# Reading an interface, one mutation at a time

The target is the heavy-metal-associated domain-containing protein from Bacillus.

Target sequence: MDESKLQTGVIKVGGMVTQHDADKVLRALHEVWGVRGAHISLNDSEAIFSYDEKAASYHDFQQAIADIGFKIDQKEGSRDIKS

Starting binder, a minibinder of 94 residues: SVNVEEFTREQLVALVKTLVRVMRRNARRQSSRRFRRYYRRFMRRFGGLLERRPVEDFTREELLEILRVGDELFPDILEYLAALARAGRLSADQ

The predicted pose of the binder on its target:
């Protein structure tokens, strides 16, 4: 088994207003291979996820959200674990 | 693992179409050698069938076999997609 490290990412998601929007974003996160868990905070307009850093990167999740039409905060990559 | 026998044909079609779409999206990024190996094995077995016919025309047995192998190779993705299907939140077209 690889010695993988769990990372946490938080992405501010623009245009995510309804629960339907949140469901779309949540689905996009779960479709990234290597994700370990995800949830949405509509109140904070945030996507929160955990991932295996040897399988996926923060950029992969940014791209997944952007690909379905939502605005993301540009760049700087993953942050330190905030929560 | 996922119990796909509980789904209607329409739900099975949606699961297969979405699983294949999601696997292809992940394959474009080639995020790990393990994913690439699983994807190659899956497409070697089912790629010809998927190329020749639309998923809507697959028999129930073909759909179930694809999903059973998909659950073995990509269990986390399929488990999530199956949960969406149970909740009525999985569409074959989107």
């Amino acid at each position: 088994m690889d010695e993988s490290k769990l990372q946490t990412g938080v992405i501010k998601v623009g245009g995510m207003v309804t629960q339907h929007d949140a469901d779309k974003v949540l689905r996009a996160l779960h479709e990234v291979w290597g994700v370990r868990g995800a949830h949405i905070s509509l109140n904070d307009s945030e996507a929160i996820f955990s991932y295996d850093e040897k399988a996926a990167s923060y950029h992969d999740f940014q791209q997944a959200i952007a690909d379905i039409g939502f605005k993301i905060d540009q760049k700087e990559g993953s942050r330190d674990i905030k929560s | 693992s996922v119990n796909v026998e509980e789904f209607t044909r329409e739900q099975l079609v949606a699961l297969v179409k979405t699983l294949v779409r999601v696997m292809r999206r992940n394959a474009r990024r080639q995020s790990s050698r393990r994913f690439r190996r699983y994807y190659r094995r899956f497409m070697r077995r089912f790629g010809g069938l998927l190329e020749r016919r639309p998923v809507e025309d697959f028999t129930r047995e073909e759909l179930l076999e694809i999903l059973r192998v998909g659950d073995e190779l990509f269990p986390d993705i399929l488990e999530y997609l199956a949960a969406l299907a149970r909740a009525g939140r999985l569409s074959a077209d989107q």

No one has measured binding here: the structures, and every effect on affinity described below, are the output of a structure prediction model.

## The first helix and the loop after it

R29 sits on helix 1 of the binder, where it only grazes the target's D60. What happens if the charge is reversed, with R29->D?

Predicted affinity stays about where it was, so the parent is unchanged. D29 lies just as loosely near the target's D60 and Q63. A side chain with so little contact probably has little to lose, even when its charge flips.

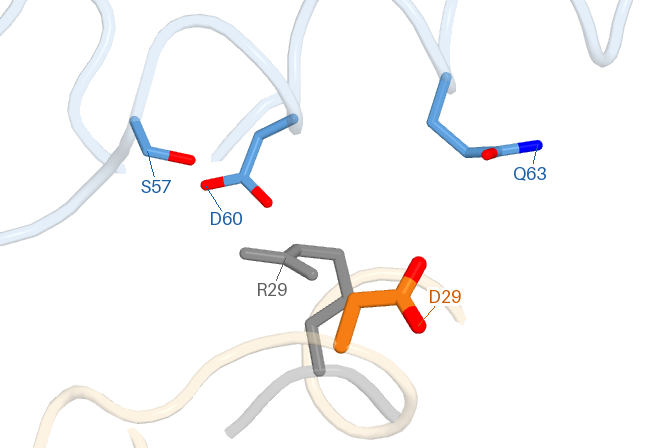
Close-up of R29->D near the target's S57, D60 and Q63, with the old side chain in gray, the new one in orange and the target's residues in blue. Only one of the repeated predictions is pictured each time, with dashes for its possible hydrogen bonds; the discussion ignores those that don't recur across predictions.

Two mutations come together next: R25->K + S32->T. In the parent, R25 on helix 1 forms a salt bridge with the target's E31, and S32, in the loop after that helix, rests against the target's W33. Do these close relatives serve as well?

No real change in affinity is predicted, and the parent stays. K25 now makes only light contact with E31, while T32 lightly touches W33, K54 and A55. Both swaps are mild, since lysine keeps the positive charge and threonine keeps the hydroxyl, which may be why the pair is tolerated.

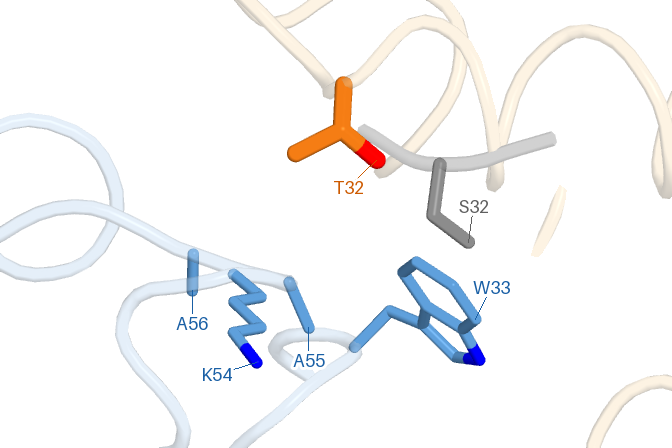
Close-up of S32->T beside the target's W33, K54, A55 and A56.

N26, on helix 1, uses its side chain to hydrogen-bond to the backbone of the target's E31 and W33, and it also lies against W33. Could a greasy side chain do the job, as in N26->M?

This mutation is expected to reduce affinity greatly, so the parent is kept. The model does not settle on a reliable placement for M26, so its contacts cannot be read. A likely reason is that methionine is a poor stand-in for the amide that made those hydrogen bonds.

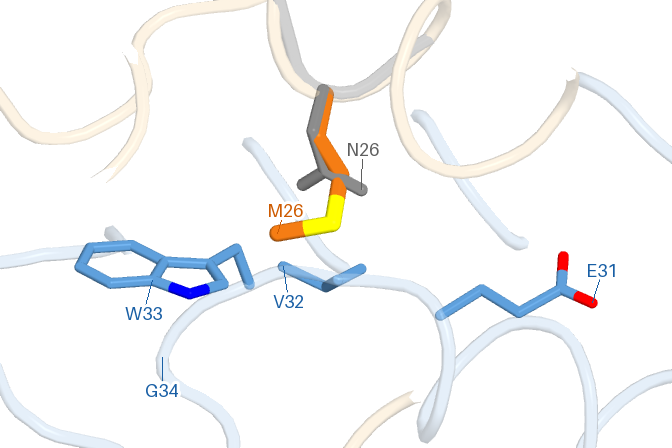
Close-up of N26->M, laid onto the earlier design's pose, with the target's E31, V32, W33 and G34.

## Between the first and last helices

On helix 4, Y80 lies against the target's R27 and H30, while L90, in the loop beyond, makes only slight contact with R27. How does the variant Y80->I + L90->Y fare?

Predicted affinity falls steeply, and the parent remains as it was. Neither new residue is placed with confidence. Losing the aromatic ring at position 80 may be the main harm, but this variant cannot separate the two mutations.

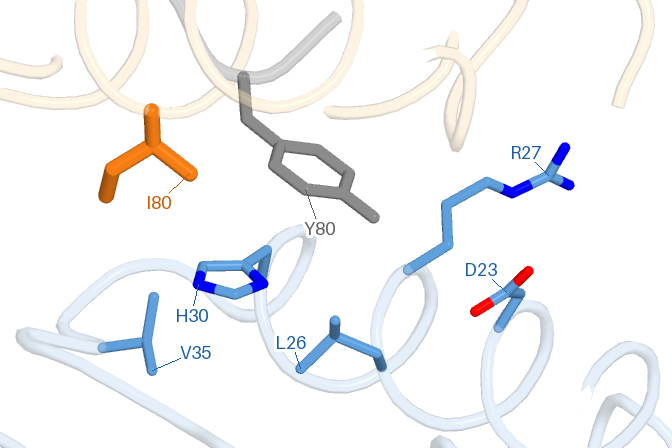
Close-up of Y80->I with the target's D23, L26, R27, H30 and V35.

Back on helix 1, V22 rests on the target's E31, one turn away from N26 with its hydrogen bonds to the backbone of E31 and W33. What does V22->S + N26->V do?

A large loss of affinity is expected, and the parent carries on unchanged. Again the model gives no dependable position for either side chain. Valine cannot hydrogen-bond through its side chain, which fits the earlier loss with methionine at position 26; what V22->S contributes stays unknown.

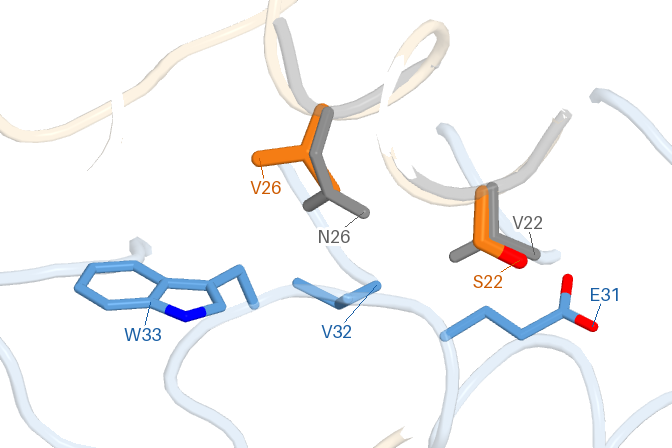
Close-up of N26->V and V22->S, laid onto the earlier design's pose, with the target's E31, V32 and W33.

R89, in the loop after helix 4, forms a salt bridge with the target's D23. Does the design need it, or will R89->S do?

Affinity is predicted to hold roughly steady, so the parent is not replaced. S89 loses the salt bridge and merely brushes the target's R27. The inference is that this charge pair adds little to the prediction.

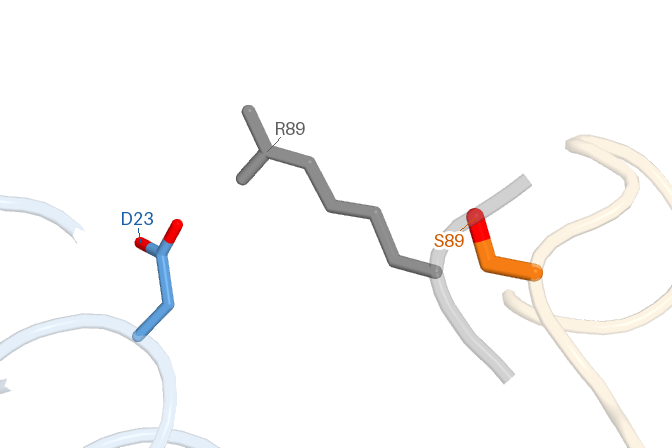
Close-up of R89->S and the target's D23.

## The face of the last helix

I77, on helix 4, lies against the target's W33. Isoleucine and leucine have the same atoms, branched differently. Does I77->L matter?

It does: the mutation is expected to enhance affinity, and L77 is carried forward in the new parent. L77 now rests on the target's H30 and E31. Elsewhere, T18 gains a hydrogen bond to the target's R27, the backbone of L73 gains one to W33, and D76 settles against V35, while L84 leaves R27. Since size and polarity barely change, the benefit probably comes from the shape of the side chain and the small rearrangement around it.

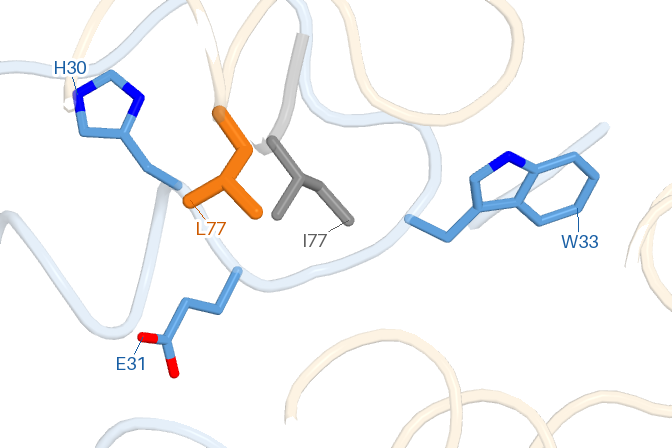
Close-up of I77->L with the target's H30, E31 and W33.

In this parent, Y80 touches the target's L26, R27 and H30. What if its ring is traded for a long, charged side chain, Y80->R?

Predicted affinity drops by a wide margin, and the parent stands. R80 finds no lasting contact with the target, and the neighboring contacts from T18 to R27 and from L77 to H30 disappear too. Arginine brings a positive charge toward the target's own R27 and gives up the aromatic ring, a plausible cause of the loss.

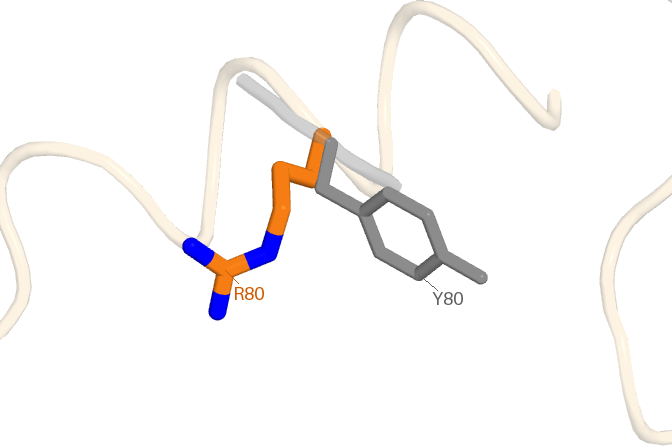
Close-up of Y80->R, with the old binder laid onto the new pose and no target residue close enough to be drawn.

## Around W33 and the strand beside it

The next variant is N26->Y + D76->W. N26 still holds the backbone of the target's E31 and W33, and D76, on helix 4, hydrogen-bonds to the target's H30 and lies against V35. Can two large aromatic residues take over?

The pair is expected to reduce affinity severely, leaving the parent in place. Neither Y26 nor W76 has a trustworthy position. Both mutations remove a polar group that was hydrogen-bonding, but their shares of the loss cannot be told apart here.

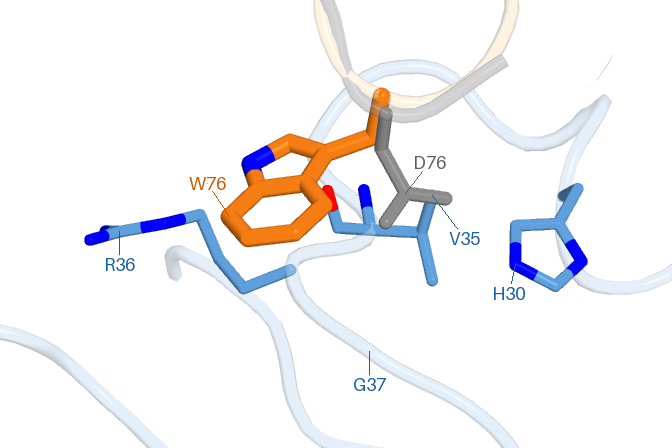
Close-up of D76->W with the target's H30, V35, R36 and G37.

Consider L77->G + Q94->N. L77 rests on the target's H30 and E31, and Q94, in the binder's C-terminal loop, lies against R27. What follows when one side chain vanishes and the other shortens?

The predicted loss of affinity is large, and the parent is retained. Neither new residue keeps a steady hold on the target, and the whole pose shifts: D76 picks up a salt bridge with the target's R36, while S32 and the backbone of L73 lose W33. Glycine has no side chain to fill the space leucine held, which may explain much of this, though the pair was not split.

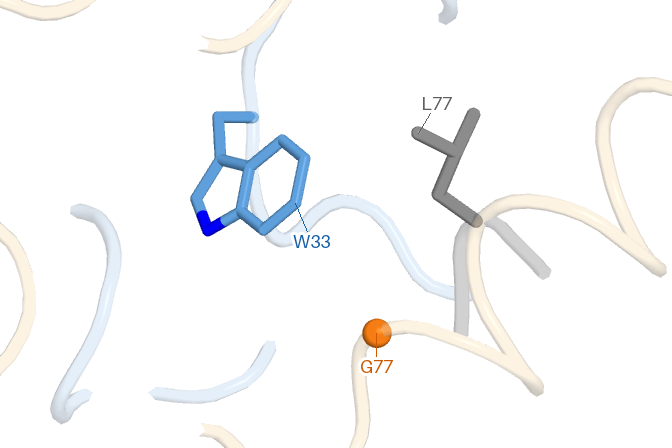
Close-up of L77->G, with the old binder laid onto the new pose, and the target's W33.

What does N26->Y do by itself, when the asparagine it replaces both touches W33 and hydrogen-bonds to the backbone of E31 and W33?

Affinity is again predicted to fall far, and the parent does not change. This time Y26 is placed, lying against the target's V32 and W33, but without the old hydrogen bonds. Q30 also loses its contacts with W33 and A55. More aromatic contact apparently does not repay the lost hydrogen bonds. This mutation alone is enough to sink a design, so the earlier pairing with D76->W says little about position 76.

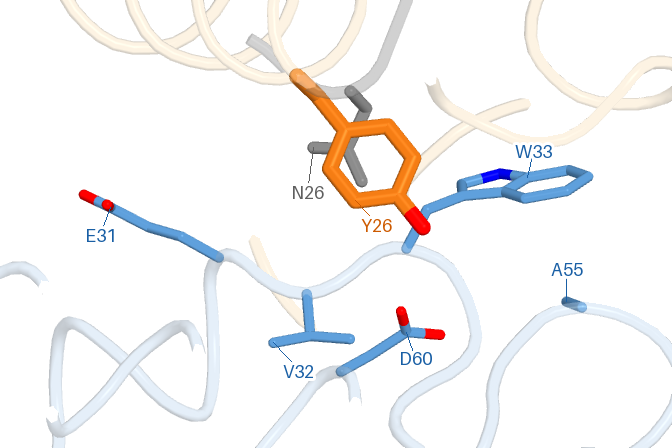
Close-up of N26->Y with the target's E31, V32, W33, A55 and D60.

## Where helices 3 and 4 meet the target

L73, at helix 3, hydrogen-bonds to the target's W33 through its backbone, and L77 rests on H30 and E31. What is the effect of L73->Y + L77->I?

Affinity is predicted to fall, though less drastically than in the worst variants, so the parent is kept. Y73 only skims W33, and I77 returns to lying against W33, as isoleucine did in the starting design. D76 also leaves V35. The return of isoleucine fits the earlier gain from leucine, but Y73 may share the blame.

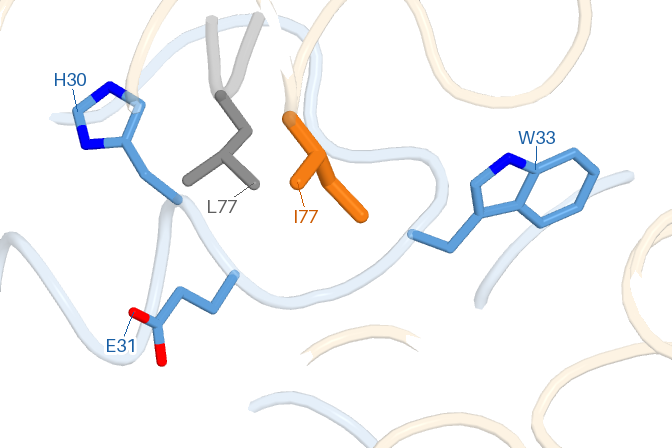
Close-up of L77->I with the target's H30, E31 and W33.

In the current parent, R29 forms a salt bridge with the target's D67, and R34, on helix 2, lies against W33. How does R29->F + R34->M compare?

The variant is expected to reduce affinity, and the parent holds. F29 rests on the target's D60 and Q63 instead, while M34 keeps its place against W33. Phenylalanine cannot form the salt bridge with D67, a possible reason for the loss, but the two mutations were not tested apart.

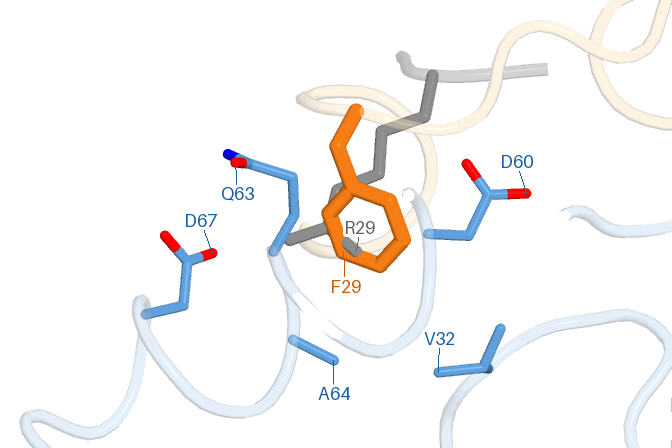
Close-up of R29->F with the target's V32, D60, Q63, A64 and D67.

T18, on helix 1, hydrogen-bonds to the target's R27, and the backbone of L73 does the same to W33. Both are changed in T18->N + L73->V. Is anything gained?

Predicted affinity rises, and both mutations pass into the new parent. N18 and V73 keep the hydrogen bonds of the residues they replace, so their own contacts do not explain the gain. The additions lie elsewhere: Q30 hydrogen-bonds to the backbone of W33, Y38 lies against W33, and F74 reaches E31, while L77 gives up H30. Which mutation matters more is unknown.

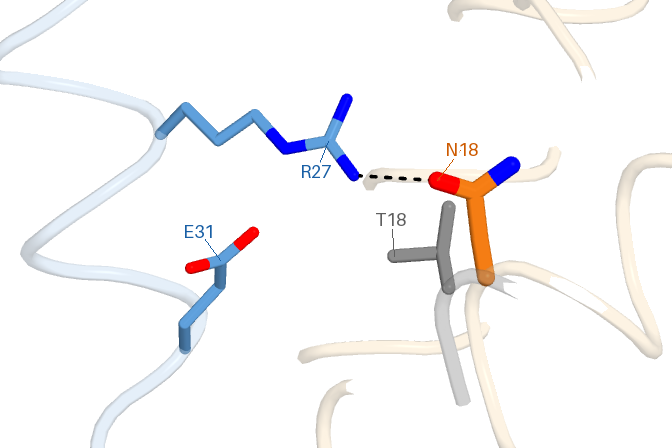
Close-up of T18->N with the target's R27 and E31.

## The loop at F74 and its surroundings

F74, in the loop between helices 3 and 4, now lies against the target's E31, V32 and W33, and R29 pairs with D67. What comes of R29->N + F74->L?

A severe drop in affinity is predicted, and the parent stays. N29 has only a faint contact with D67, and L74 keeps W33 but loses E31 and V32. Asparagine has no charge to offer D67 and leucine has no ring, so either change could hurt.

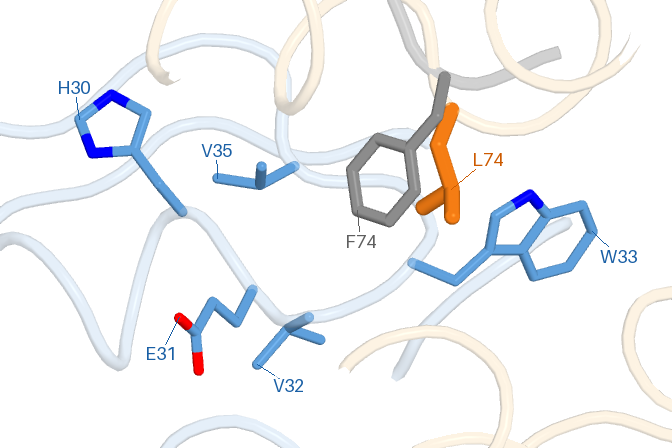
Close-up of F74->L, from the variant that also carries R29->N, with the target's H30, E31, V32, W33 and V35.

And F74->L alone, with R29 and its salt bridge left intact?

The predicted fall is again large, so the parent is unchanged. L74 touches W33 but neither E31 nor V32. The smaller side chain without a ring probably covers too little of the target, and this one mutation is sufficient for a heavy loss.

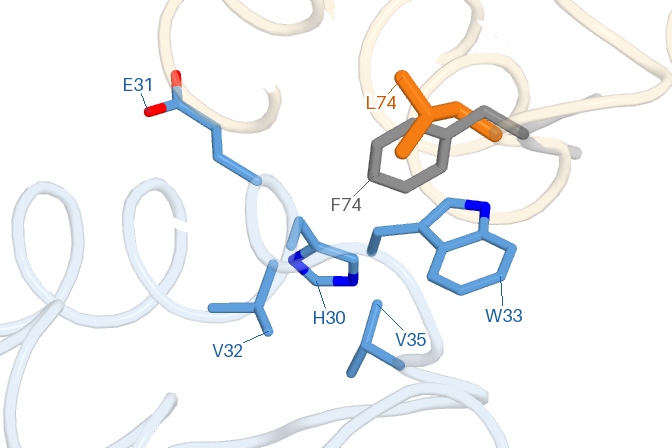
Close-up of F74->L as a single mutation, with the target's H30, E31, V32, W33 and V35.

Q30, in the loop after helix 1, hydrogen-bonds to the backbone of the target's W33 and A55 and lies against W33. What does shortening it, Q30->N, cost?

Next to nothing, according to the prediction: affinity is about level, and the parent remains. Yet N30 keeps no stable contact with the target. The contacts alone do not explain why their loss is so well tolerated.

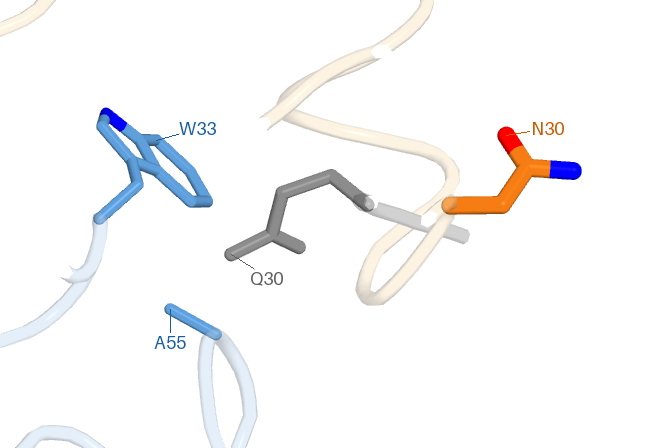
Close-up of Q30->N with the target's W33 and A55.

N18 hydrogen-bonds to the target's R27. D76 hydrogen-bonds to H30 and to the backbone of G37, and lies against V35 and R36. What if both become tyrosine, N18->Y + D76->Y?

Affinity is expected to decline, and the parent is not replaced. Y18 turns to E31, while Y76 stays by V35 and R36, with a hydrogen bond to R36, but loses H30 and G37. F74 also gives up E31 and V32. Tyrosine lacks aspartate's negative charge, which suits a spot beside R36, though the pair leaves the cause open.

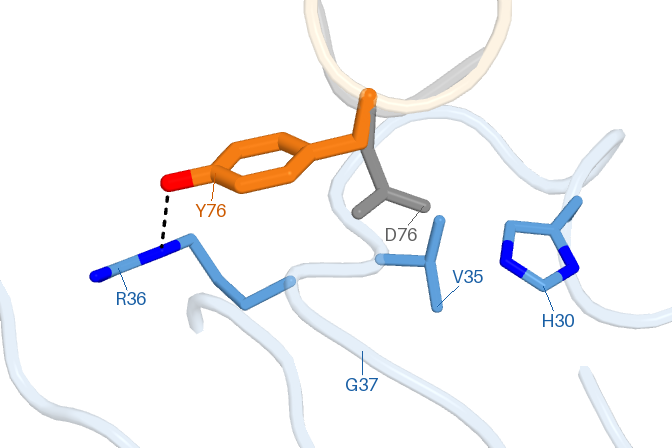
Close-up of D76->Y with the target's H30, V35, R36 and G37.

## What this target wants from a binder

The best design overall is the starting binder with I77->L, T18->N and L73->V, and its predicted affinity is far above the start's: SVNVEEFTREQLVALVKNLVRVMRRNARRQSSRRFRRYYRRFMRRFGGLLERRPVEDFTREELLEILRVGDEVFPDLLEYLAALARAGRLSADQ

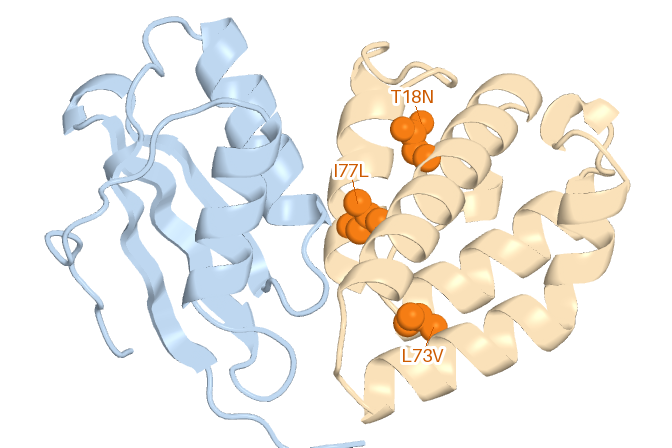
The whole final complex, with the target in pale blue, the binder in pale orange, and the side chains that differ from the start as orange spheres.

The predictions favor a binder that surrounds the target's W33 and the neighboring E31 while also holding R27 and H30. Position 26 needs asparagine, whose side chain reaches the backbone of E31 and W33; methionine and tyrosine each fail there alone, and valine fails in a pair. Position 74 wants the full ring of phenylalanine, since leucine alone is costly. Position 80 wants tyrosine against L26, R27 and H30; arginine alone is costly, and isoleucine fails in a pair.

Position 77 favors leucine over isoleucine. Glycine does badly there, though only in company with another mutation. Aspartate at 76 looks well suited to H30, R36 and G37, but its replacements were never tested alone. Asparagine at 18 and valine at 73 are favored as a pair.

Other contacts look more forgiving. R89->S and Q30->N change little, as does R25->K together with S32->T. Position 29 is less clear: aspartate was harmless in the starting design, while later losses there came with other mutations.

What to avoid, then, is trading N26's hydrogen bonds for bulk or grease, shrinking F74, or setting a positive charge at position 80 near the target's R27. A contact seen in a model is not proof of its importance; the more telling evidence is what the prediction does when that contact is removed alone.